The target was a DUF5689 domain-containing protein from Flavobacteriales, possibly a single domain of it, with the sequence: MKKIVSLLALVVAFSSCQEDLQTNNPAFQAKQNDVYWRANDARVSVDEDGRMIITAFNQFETVTLETASTDPGIYVLGTTNQENFATYSNDVDGFSDYYDTGLYSGPAFKVSAMINRGTAYQANSTGAQTTGGSGSGLRVATQTTNGTVTAITVVARGVGYRPGDIITIVGGNNNATFRVINIQQSNGEIEIEEVENGLFTGTYKFNAVNEEGQVITFSEGVFYKIPLSTF

The starting binder was a 114-residue nanobody with the sequence: QVQLQESGGGLVQAGGSLRLSCAASGSTFIFALMGWYRQAPGKQREFVAISIFGNTRYAGSVKGRFTISRDNAKNTVYLQMNSLEPEDTAVYYCNVEYKRSRYWGQGTQVTVSA

Folding the sequences together gives this model.
Amino acid sequence: MKKIVSLLALVVAFSSCQEDLQTNNPAFQAKQNDVYWRANDARVSVDEDGRMIITAFNQFETVTLETASTDPGIYVLGTTNQENFATYSNDVDGFSDYYDTGLYSGPAFKVSAMINRGTAYQANSTGAQTTGGSGSGLRVATQTTNGTVTAITVVARGVGYRPGDIITIVGGNNNATFRVINIQQSNGEIEIEEVENGLFTGTYKFNAVNEEGQVITFSEGVFYKIPLSTF
Amino acid sequence: QVQLQESGGGLVQAGGSLRLSCAASGSTFIFALMGWYRQAPGKQREFVAISIFGNTRYAGSVKGRFTISRDNAKNTVYLQMNSLEPEDTAVYYCNVEYKRSRYWGQGTQVTVSA
């Protein structure tokens, strides 16, 4: 299976393999976590606000690309950009997974130094429970000196946190606090290179996150002559 | 906000048929994907059938017995279930994707007796 995406598969595609980008119209493809990936079909729609939405799909997987307009140009993606989006979903028996460049809450990624070092704490090398903020499930290992928490290390990132959340470490007198600095972030771009006769051509690349903070990466993305559709 | 209303579930004997319907309402929308999932007691929700841009996909266990169709003018998706087996017993959920959200109905019970 993966041998088709190798350099030998490229040579075979021109001589004996039936995978030829120039004859596959429309085409929507990339490297997903560095492995060749393609959709079996893709369609463009335009929503009520004039936004472009490309929906690309195969048997179990769907990628969407959404831009603020249909005009040629570069559309920035990422956690800090809420104008344009890319998503990936995978839907197999008994499992469903969803990644989105636009998630603005999620697992805590970077945390601050202690705001209040607290009192009466004992070190916890396996992960102390926490309270506070907009999420749940954040756990931190702690180092202490004279009952104060002097260092923390994230052991479990939790879900649903936002930058700026104040987090209290359970233990001691329940008064050691720190701040969530950021969540797992994403970035990327969609470039619409050409729109001709309702056919959209361009490139894309992104990393996106799921609610557990796992990352998926699409690189070297190409969409070629994707048709505008009505349903 | 998208709202989904399933109907058509019930009790049927093995070998029988049922037709499920799901009407989508809410804001103005065009759905790229409408589909059906099911969840048997104690099991994870699983894929049954999807209609996406006029293409259809089926889980292997229902292929040839179930047919998905949709009426875009009514924003309604249907699941015709034939040759039902006791293993098809589950709560069936309508699913719609709009922009970056997946929407689910409340579910309709299908029970297939031996």
């Amino acid at each position: 299976m993966k041998k088709i995406v190798s350099l030998l598969a490229l040579v075979v595609a021109f001589s004996s393999c039936q995978e030829d980008l120039q004859t596959n119209n429309p085409a929507f493809q990339a490297k997903q976590n560095d492995v060749y990936w393609r959709a079996n079909d893709a369609r463009v729609s335009v929503d009520e606000d004039g936004r472009m939405i490309i929906t690309a799909f195969n048997q179990f997987e769907t990628v969407t690309l959404e831009t603020a307009s249909t005009d040629p140009g570069i559309y920035v993606l990422g956690t800090t950009n809420q104008e344009n989006f890319a998503t990936y979903s995978n839907d197999v028996d008994g499992f469903s997974d969803y990644y989105d460049t636009g998630l603005y809450s999620g697992p805590a990624f970077k945390v601050s130094a202690m705001i209040n070092r607290g009192t009466a704490y004992q070190a916890n090398s396996t992960g102390a429970q926490t309270t506070g903020g907009s999420g749940s499930g954040l756990r931190v290992a702690t180092q202490t000196t004279n009952g104060t928490v002097t260092a923390i290390t994230v052991v479990a990132r939790g879900v649903g946190y936002r930058p700026g959340d104040i987090i209290t470490i359970v233990g001691g007198n329940n008064n050691a606090t720190f701040r969530v600095i950021n969540i797992q972030q994403s970035n990327g771009e969609i470039e619409i290179e050409e729109v001709e006769n309702g056919l959209f051509t361009g490139t894309y690349k992104f990393n996106a996150v799921n609610e557990e903070g796992q990352v998926i990466t699409f690189s070297e993305g190409v969409f070629y002559k994707i048709p505008l559709s009505t349903f | 906000q998208v709202q989904l209303q399933e109907s058509g579930g019930g009790l049927v004997q093995a070998g029988g048929s049922l037709r499920l319907s799901c009407a989508a309402s809410g804001s103005t929308f065009i759905f790229a994907l409408m589909g059906w999932y099911r969840q048997a007691p104690g099991k994870q929700r699983e894929f049954v059938a999807i209609s996406i841009f006029g293409n259809t996909r089926y889980a292997g266990s229902v292929k040839g017995r179930f047919t998905i169709s949709r009426d875009n003018a009514k924003n309604t998706v249907y699941l015709q279930m034939n040759s039902l087996e006791p293993e098809d017993t589950a709560v069936y959920y309508c699913n719609v994707e709009y922009k970056r959200s997946r929407y689910w109905g409340q579910g309709t019970q299908v029970t297939v007796s031996a």

The site lay mostly on β-strands of the target. It combined an aromatic patch around F57 and F231, bordered by R43 and T55, with an acidic surface that included D47, E48, D91 and D100. In the starting design, CDR1 and CDR2 of the nanobody met the aromatic patch, while the basic side chains of CDR3 faced the acids. Residues are numbered sequentially along each chain, not by an antibody convention. All structures and binding effects described here were inferred by computation, and none was measured.

## Mutant 1: R100P

With R100P in CDR3, the predicted hold on the target was far looser than that of the starting sequence, which remained the working design. R100 had packed against target F85 and T87 and formed a salt bridge with target D100, whereas the mutant could not be placed reliably on the target. Proline removes the charge, but it also restricts the backbone and lacks an amide hydrogen, so a distorted loop may have mattered more than the missing contacts.

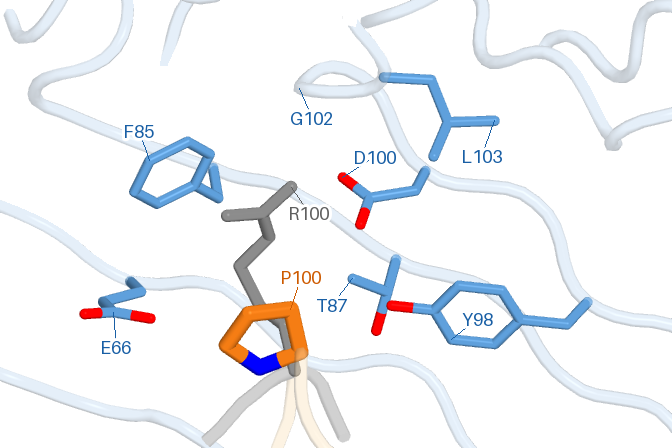
R100P laid onto the earlier pose near target F85, T87 and D100, with the old side chain in gray, the new one in orange and target residues in blue. Each close-up shows one of several predicted models, with close polar atoms joined by dashes; the text goes by what most predictions agree on, which may be fewer bonds.

## Mutant 2: I52M and F53L

The CDR2 pair I52M and F53L was flagged for a possible loss of predicted affinity and was not kept. I52 had rested on target F57, and F53 had lain against target R43, T55, F57, S229 and F231. No dependable pose emerged for the mutant. Both replacements were hydrophobic, which suggested that this patch required a particular shape, perhaps the flat ring of phenylalanine, although the two mutations were not separated.

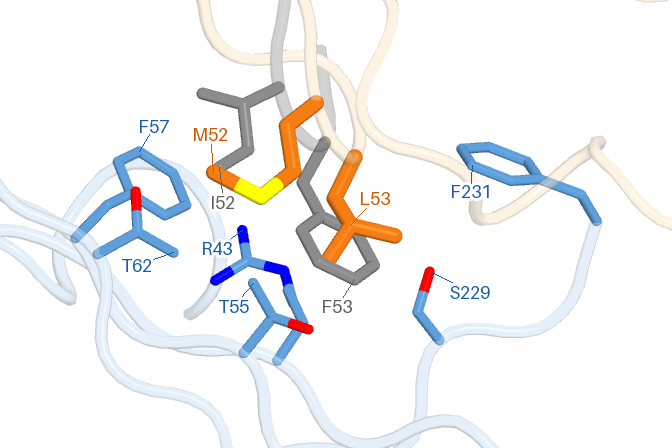
I52M and F53L beside target R43, T55, F57 and F231.

## Mutant 3: F53T, R57G and R100L

For the binder carrying F53T, R57G and R100L, modelled association was strongly disfavored relative to the working design, which stood. Besides replacing the ring at 53 and the charge at 100, this mutant removed R57, a CDR2 residue that had packed against target N58 and Q59 and hydrogen-bonded to their backbone. Its binding mode was uncertain, and with several contact points altered together, the loss could not be assigned to any one.

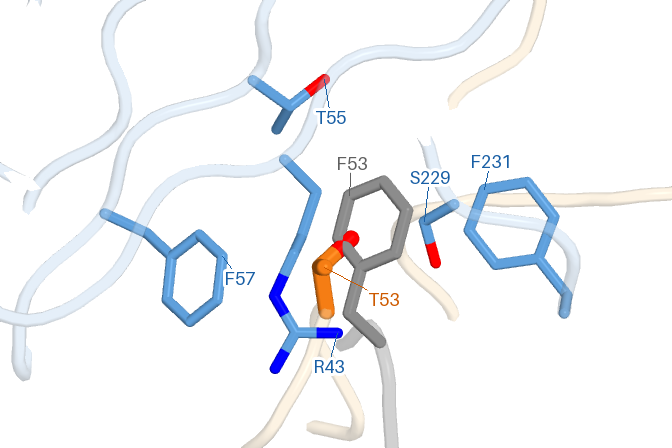
F53T laid onto the earlier pose among target R43, T55, F57, S229 and F231.

## Mutant 4: I30N and F31G

The predicted interaction was essentially unaffected by I30N and F31G in CDR1, and the pair was not adopted. N30 packed against target F231 as I30 had, and position 31 only grazed that residue as either phenylalanine or glycine. Neither of the original hydrophobic side chains appeared to contribute much.

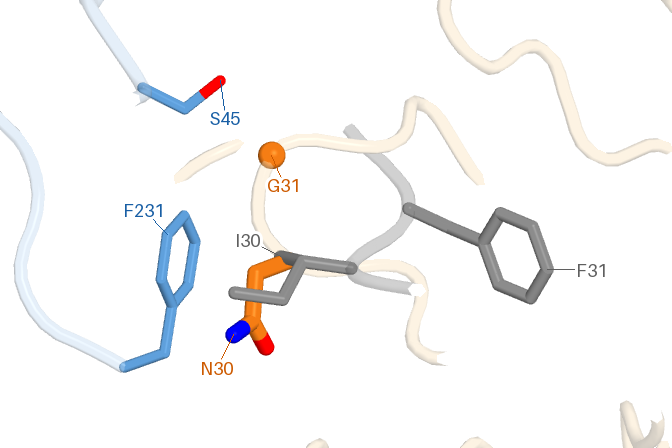
I30N and F31G near target S45 and F231.

## Mutant 5: R100K

Following R100K, predicted affinity increased, and this mutant became the working design. K100 still packed against target F85 but gave up arginine's contact with T87 and its salt bridge to D100. In CDR1, S27 gained a hydrogen bond to target E48, and F29 settled against target S45 and D47. Meanwhile, binder Y37 lost its packing on target D91, and binder K99 its salt bridge to target D47.

The salt bridge at position 100 was therefore dispensable. The smaller side chain may have let the nanobody sit differently and engage CDR1, since the local contacts alone did not explain the gain.

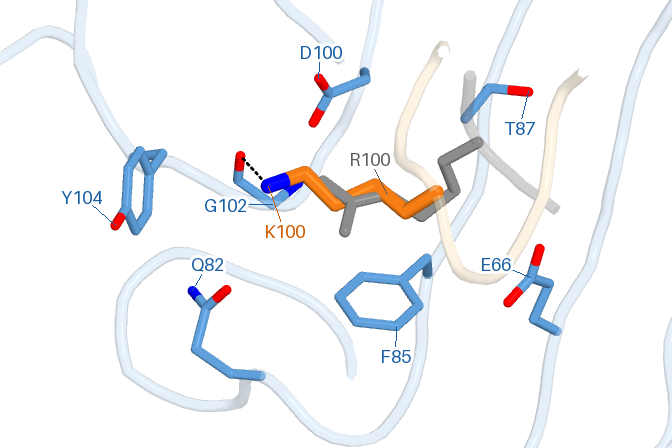
R100K beside target F85, T87, D100 and Y104.

## Mutant 6: G54D and S101R

Judged against the working design, the mutant with G54D and S101R had a firmer predicted hold, and both mutations were carried forward. G54 in CDR2 had made no persistent contact, whereas D54 formed a salt bridge with target R43 and packed against F231. Binder A32 also gained packing on target T55. Position 101 in CDR3 had no stable contact before or after. Pairing an acid with the arginine at the edge of the aromatic patch was the more evident explanation, although G54D was never tested alone.

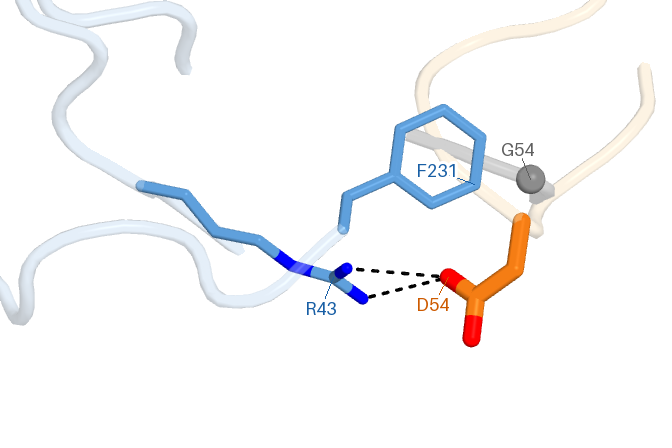
G54D with target R43 and F231.

## Mutant 7: L33P and K99R

L33P in CDR1 with K99R in CDR3 was flagged for a large predicted loss of affinity and was set aside. K99 had formed a salt bridge with target D49, and R99 reached both D47 and D49, though close to the like charge of target R51. Position 33 exchanged a glancing contact with target T62 for one with T55. Binder F29 lost its packing on target S45, D47 and I53, while binder F31 moved against S45 and F231. Proline may thus have reshaped CDR1 at a cost that the added salt bridge could not cover.

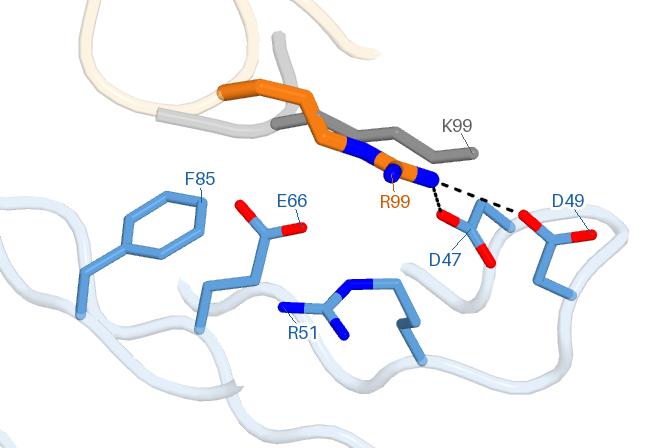
K99R among target D47, D49, R51 and E66.

## Mutant 8: I30V

For the binder carrying I30V, computed association was on par with the working design, so isoleucine stayed. Valine is shorter by a methylene group but still packed against target F231, in keeping with the earlier tolerance of asparagine here.

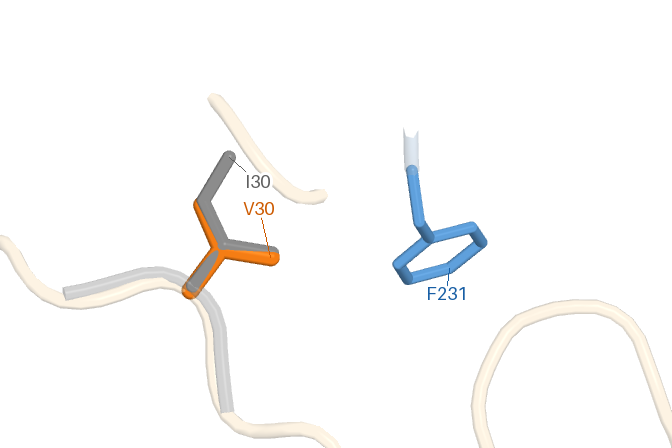
I30V beside target F231.

## Mutant 9: R57Q, Y98V and K100R

The modelled interaction suffered greatly with R57Q, Y98V and K100R, and none was retained. In the working design, R57 had hydrogen-bonded to target T62 and the backbone of N58, Q59 and E61, and had formed a salt bridge with D91. Binder Y98 had packed against target D47 and hydrogen-bonded to E48, while binder K100 had contacted target F85 and Y104.

The mutant had no trustworthy pose. Glutamine lacks arginine's reach and charge, valine lacks tyrosine's ring and hydroxyl, and K100R reversed an earlier gain, so each could have contributed.

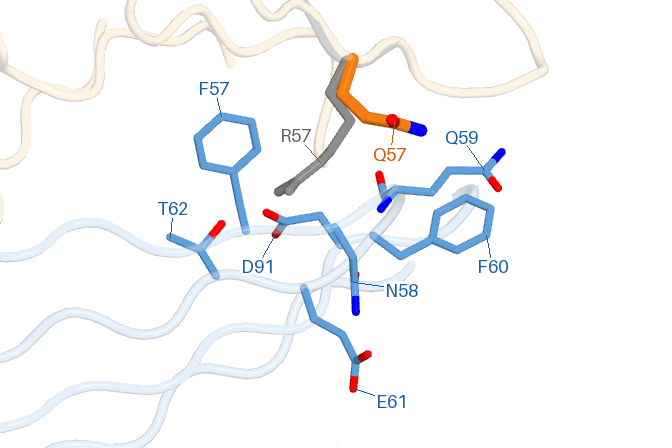
R57Q laid onto the earlier pose near target N58, Q59, E61, T62 and D91.

## Mutant 10: S27E, F53Q and D54Q

Predicted affinity decreased sharply following S27E, F53Q and D54Q, leaving the working design unchanged. S27 had hydrogen-bonded to target E48, where a glutamate would be expected to meet repulsion. The glutamines replaced both the ring that covered the aromatic patch and the acid paired with target R43. These explanations remained tentative because the mutant's position on the target was unresolved.

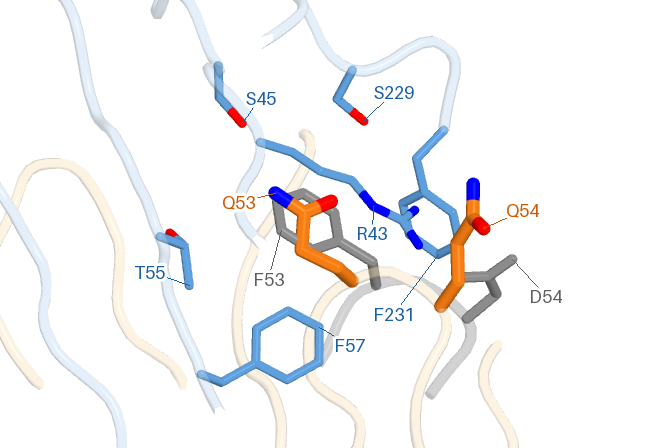
F53Q and D54Q laid onto the earlier pose near target R43, T55, F57 and F231.

## Mutant 11: F31V

With F31V, the predicted hold was neither firmer nor looser than that of the working design, which was kept. Valine, like phenylalanine, merely brushed target F231. Elsewhere, binder K99 gained a salt bridge to target E48, binder K100 approached the like charge of target R51, and binder A32 lost its packing on target T55, with no evident net effect.

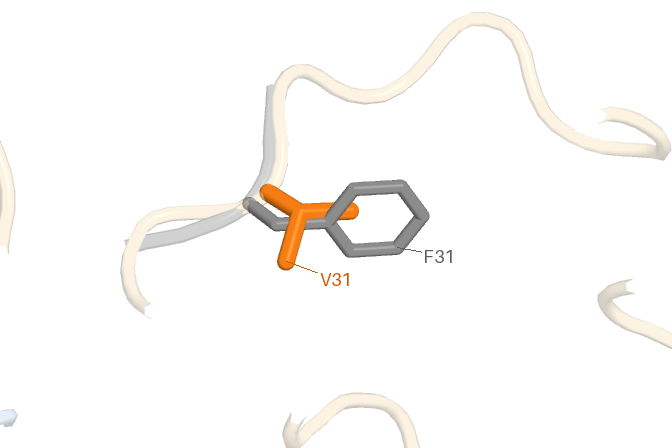
F31V, with no target residue close enough to be drawn.

## Mutant 12: I30T and F31D

The pair I30T and F31D was flagged for a large loss of computed affinity and was dropped. T30 preserved the packing on target F231, and D31 made new hydrogen bonds to target S45 and S229. However, binder F29 again lost its contacts with target S45, D47 and I53. Polar bonds at position 31 may have been a poor exchange for aromatic packing at 29, particularly given the cost of drawing a carboxylate out of water.

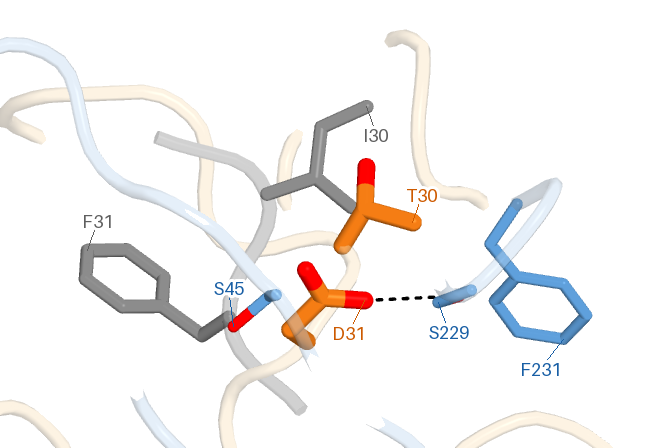
I30T and F31D beside target S45, S229 and F231.

## Mutant 13: S27G, F29L and I50N

For the binder carrying S27G, F29L and I50N, predicted association was heavily disfavored, and the working design stood. S27 had hydrogen-bonded to target E48, F29 had covered target S45, V46, D47 and I53, and I50 in CDR2 had packed against target D91. None of the replacements held a steady contact. Binder F31 shifted onto target S45 and F231, apparently without compensating. As in mutants 7 and 12, lost packing at 29 accompanied a large decline, although its share was not isolated.

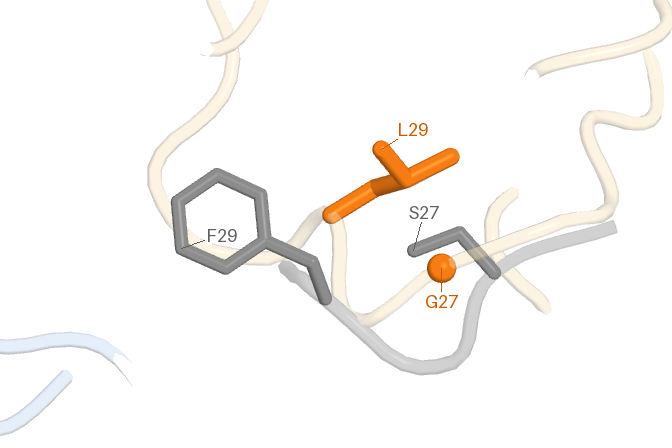
S27G and F29L, with the old binder laid onto the new pose and no target residue close enough to be drawn.

## Mutant 14: I30T, K99R and K100G

The predicted interaction benefited from I30T, K99R and K100G, and all three entered the working design. T30 kept the contact with target F231. Where K99 had paired only with target D49, R99 bridged to D47, D49 and E66 and packed against target R51 despite their like charges. G100 gave up lysine's packing on target F85 and its hydrogen bond to Y104, only skimming the surface, while binder E97 gained packing on target T87.

Glycine may have freed CDR3 to fit arginine's broad guanidinium group among the acids. I30T and K99R had each appeared in a much poorer mutant, so those losses probably arose from their partner mutations or from the combinations.

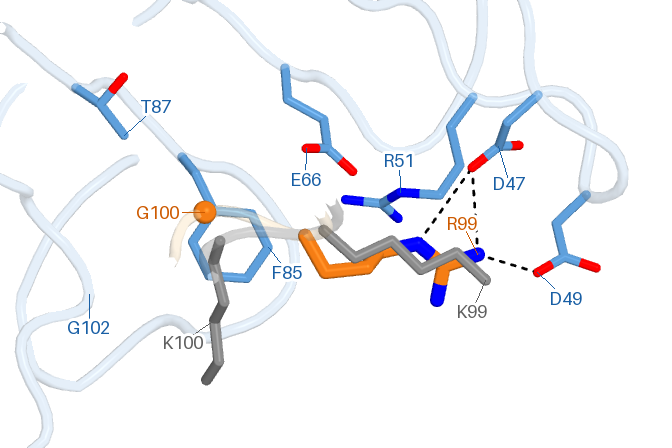
K99R and K100G near target D47, D49, R51, E66 and F85.

## Mutant 15: R57Q and R101N

Following R57Q and R101N, predicted affinity fell far below that of the working design, and neither was kept. R57 had hydrogen-bonded to the backbone of target N58 and Q59 and packed against Q59 and F60, whereas R101 had only lightly touched target Y98 and Y104. No reliable pose was obtained. Loss of R57 seemed the likelier cause, although both mutations removed positive charge near an acidic surface.

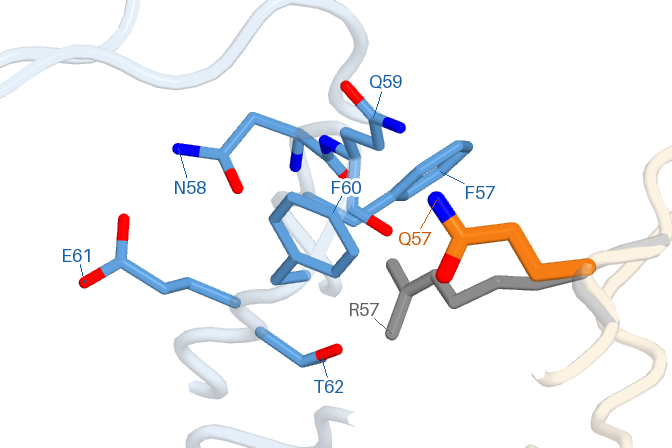
R57Q laid onto the earlier pose beside target N58, Q59 and F60.

## The resulting design

Mutant 14 was the best design overall and was predicted to bind far better than the start. It differed by I30T, G54D, K99R, R100G and S101R, giving the sequence: QVQLQESGGGLVQAGGSLRLSCAASGSTFTFALMGWYRQAPGKQREFVAISIFDNTRYAGSVKGRFTISRDNAKNTVYLQMNSLEPEDTAVYYCNVEYRGRRYWGQGTQVTVSA

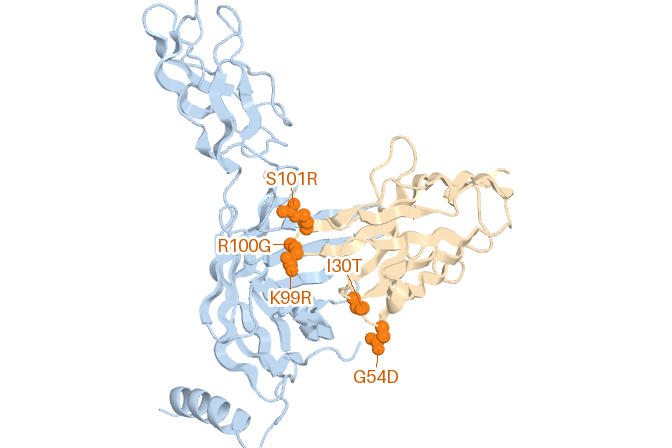
The whole final complex, with the target in pale blue, the binder in pale orange and side chains that differ from the start as orange spheres.

The predictions favored a binder with aromatic rings at 53, on the target's F57 and F231 patch, and at 29, across target S45 to D47 and I53. Around these they favored complementary polar groups: an acid at 54 for target R43, arginine at 57 for the backbone of target N58 and Q59, serine at 27 for target E48, and arginine at 99 for target D47, D49 and E66, next to glycine at 100. Most of these preferences were inferred from combined mutations. Binder Y37 and R102 on target D91, and binder E97 on target T64, T87 and Y98, also supported the modelled interface but were never varied.

Binder positions 30 and 31 tolerated several neutral side chains. The predictions disfavored proline at 100, and combinations that placed proline at 33 or aspartate at 31, replaced F53 or R57, or pulled F29 off the target, even when new contacts formed elsewhere.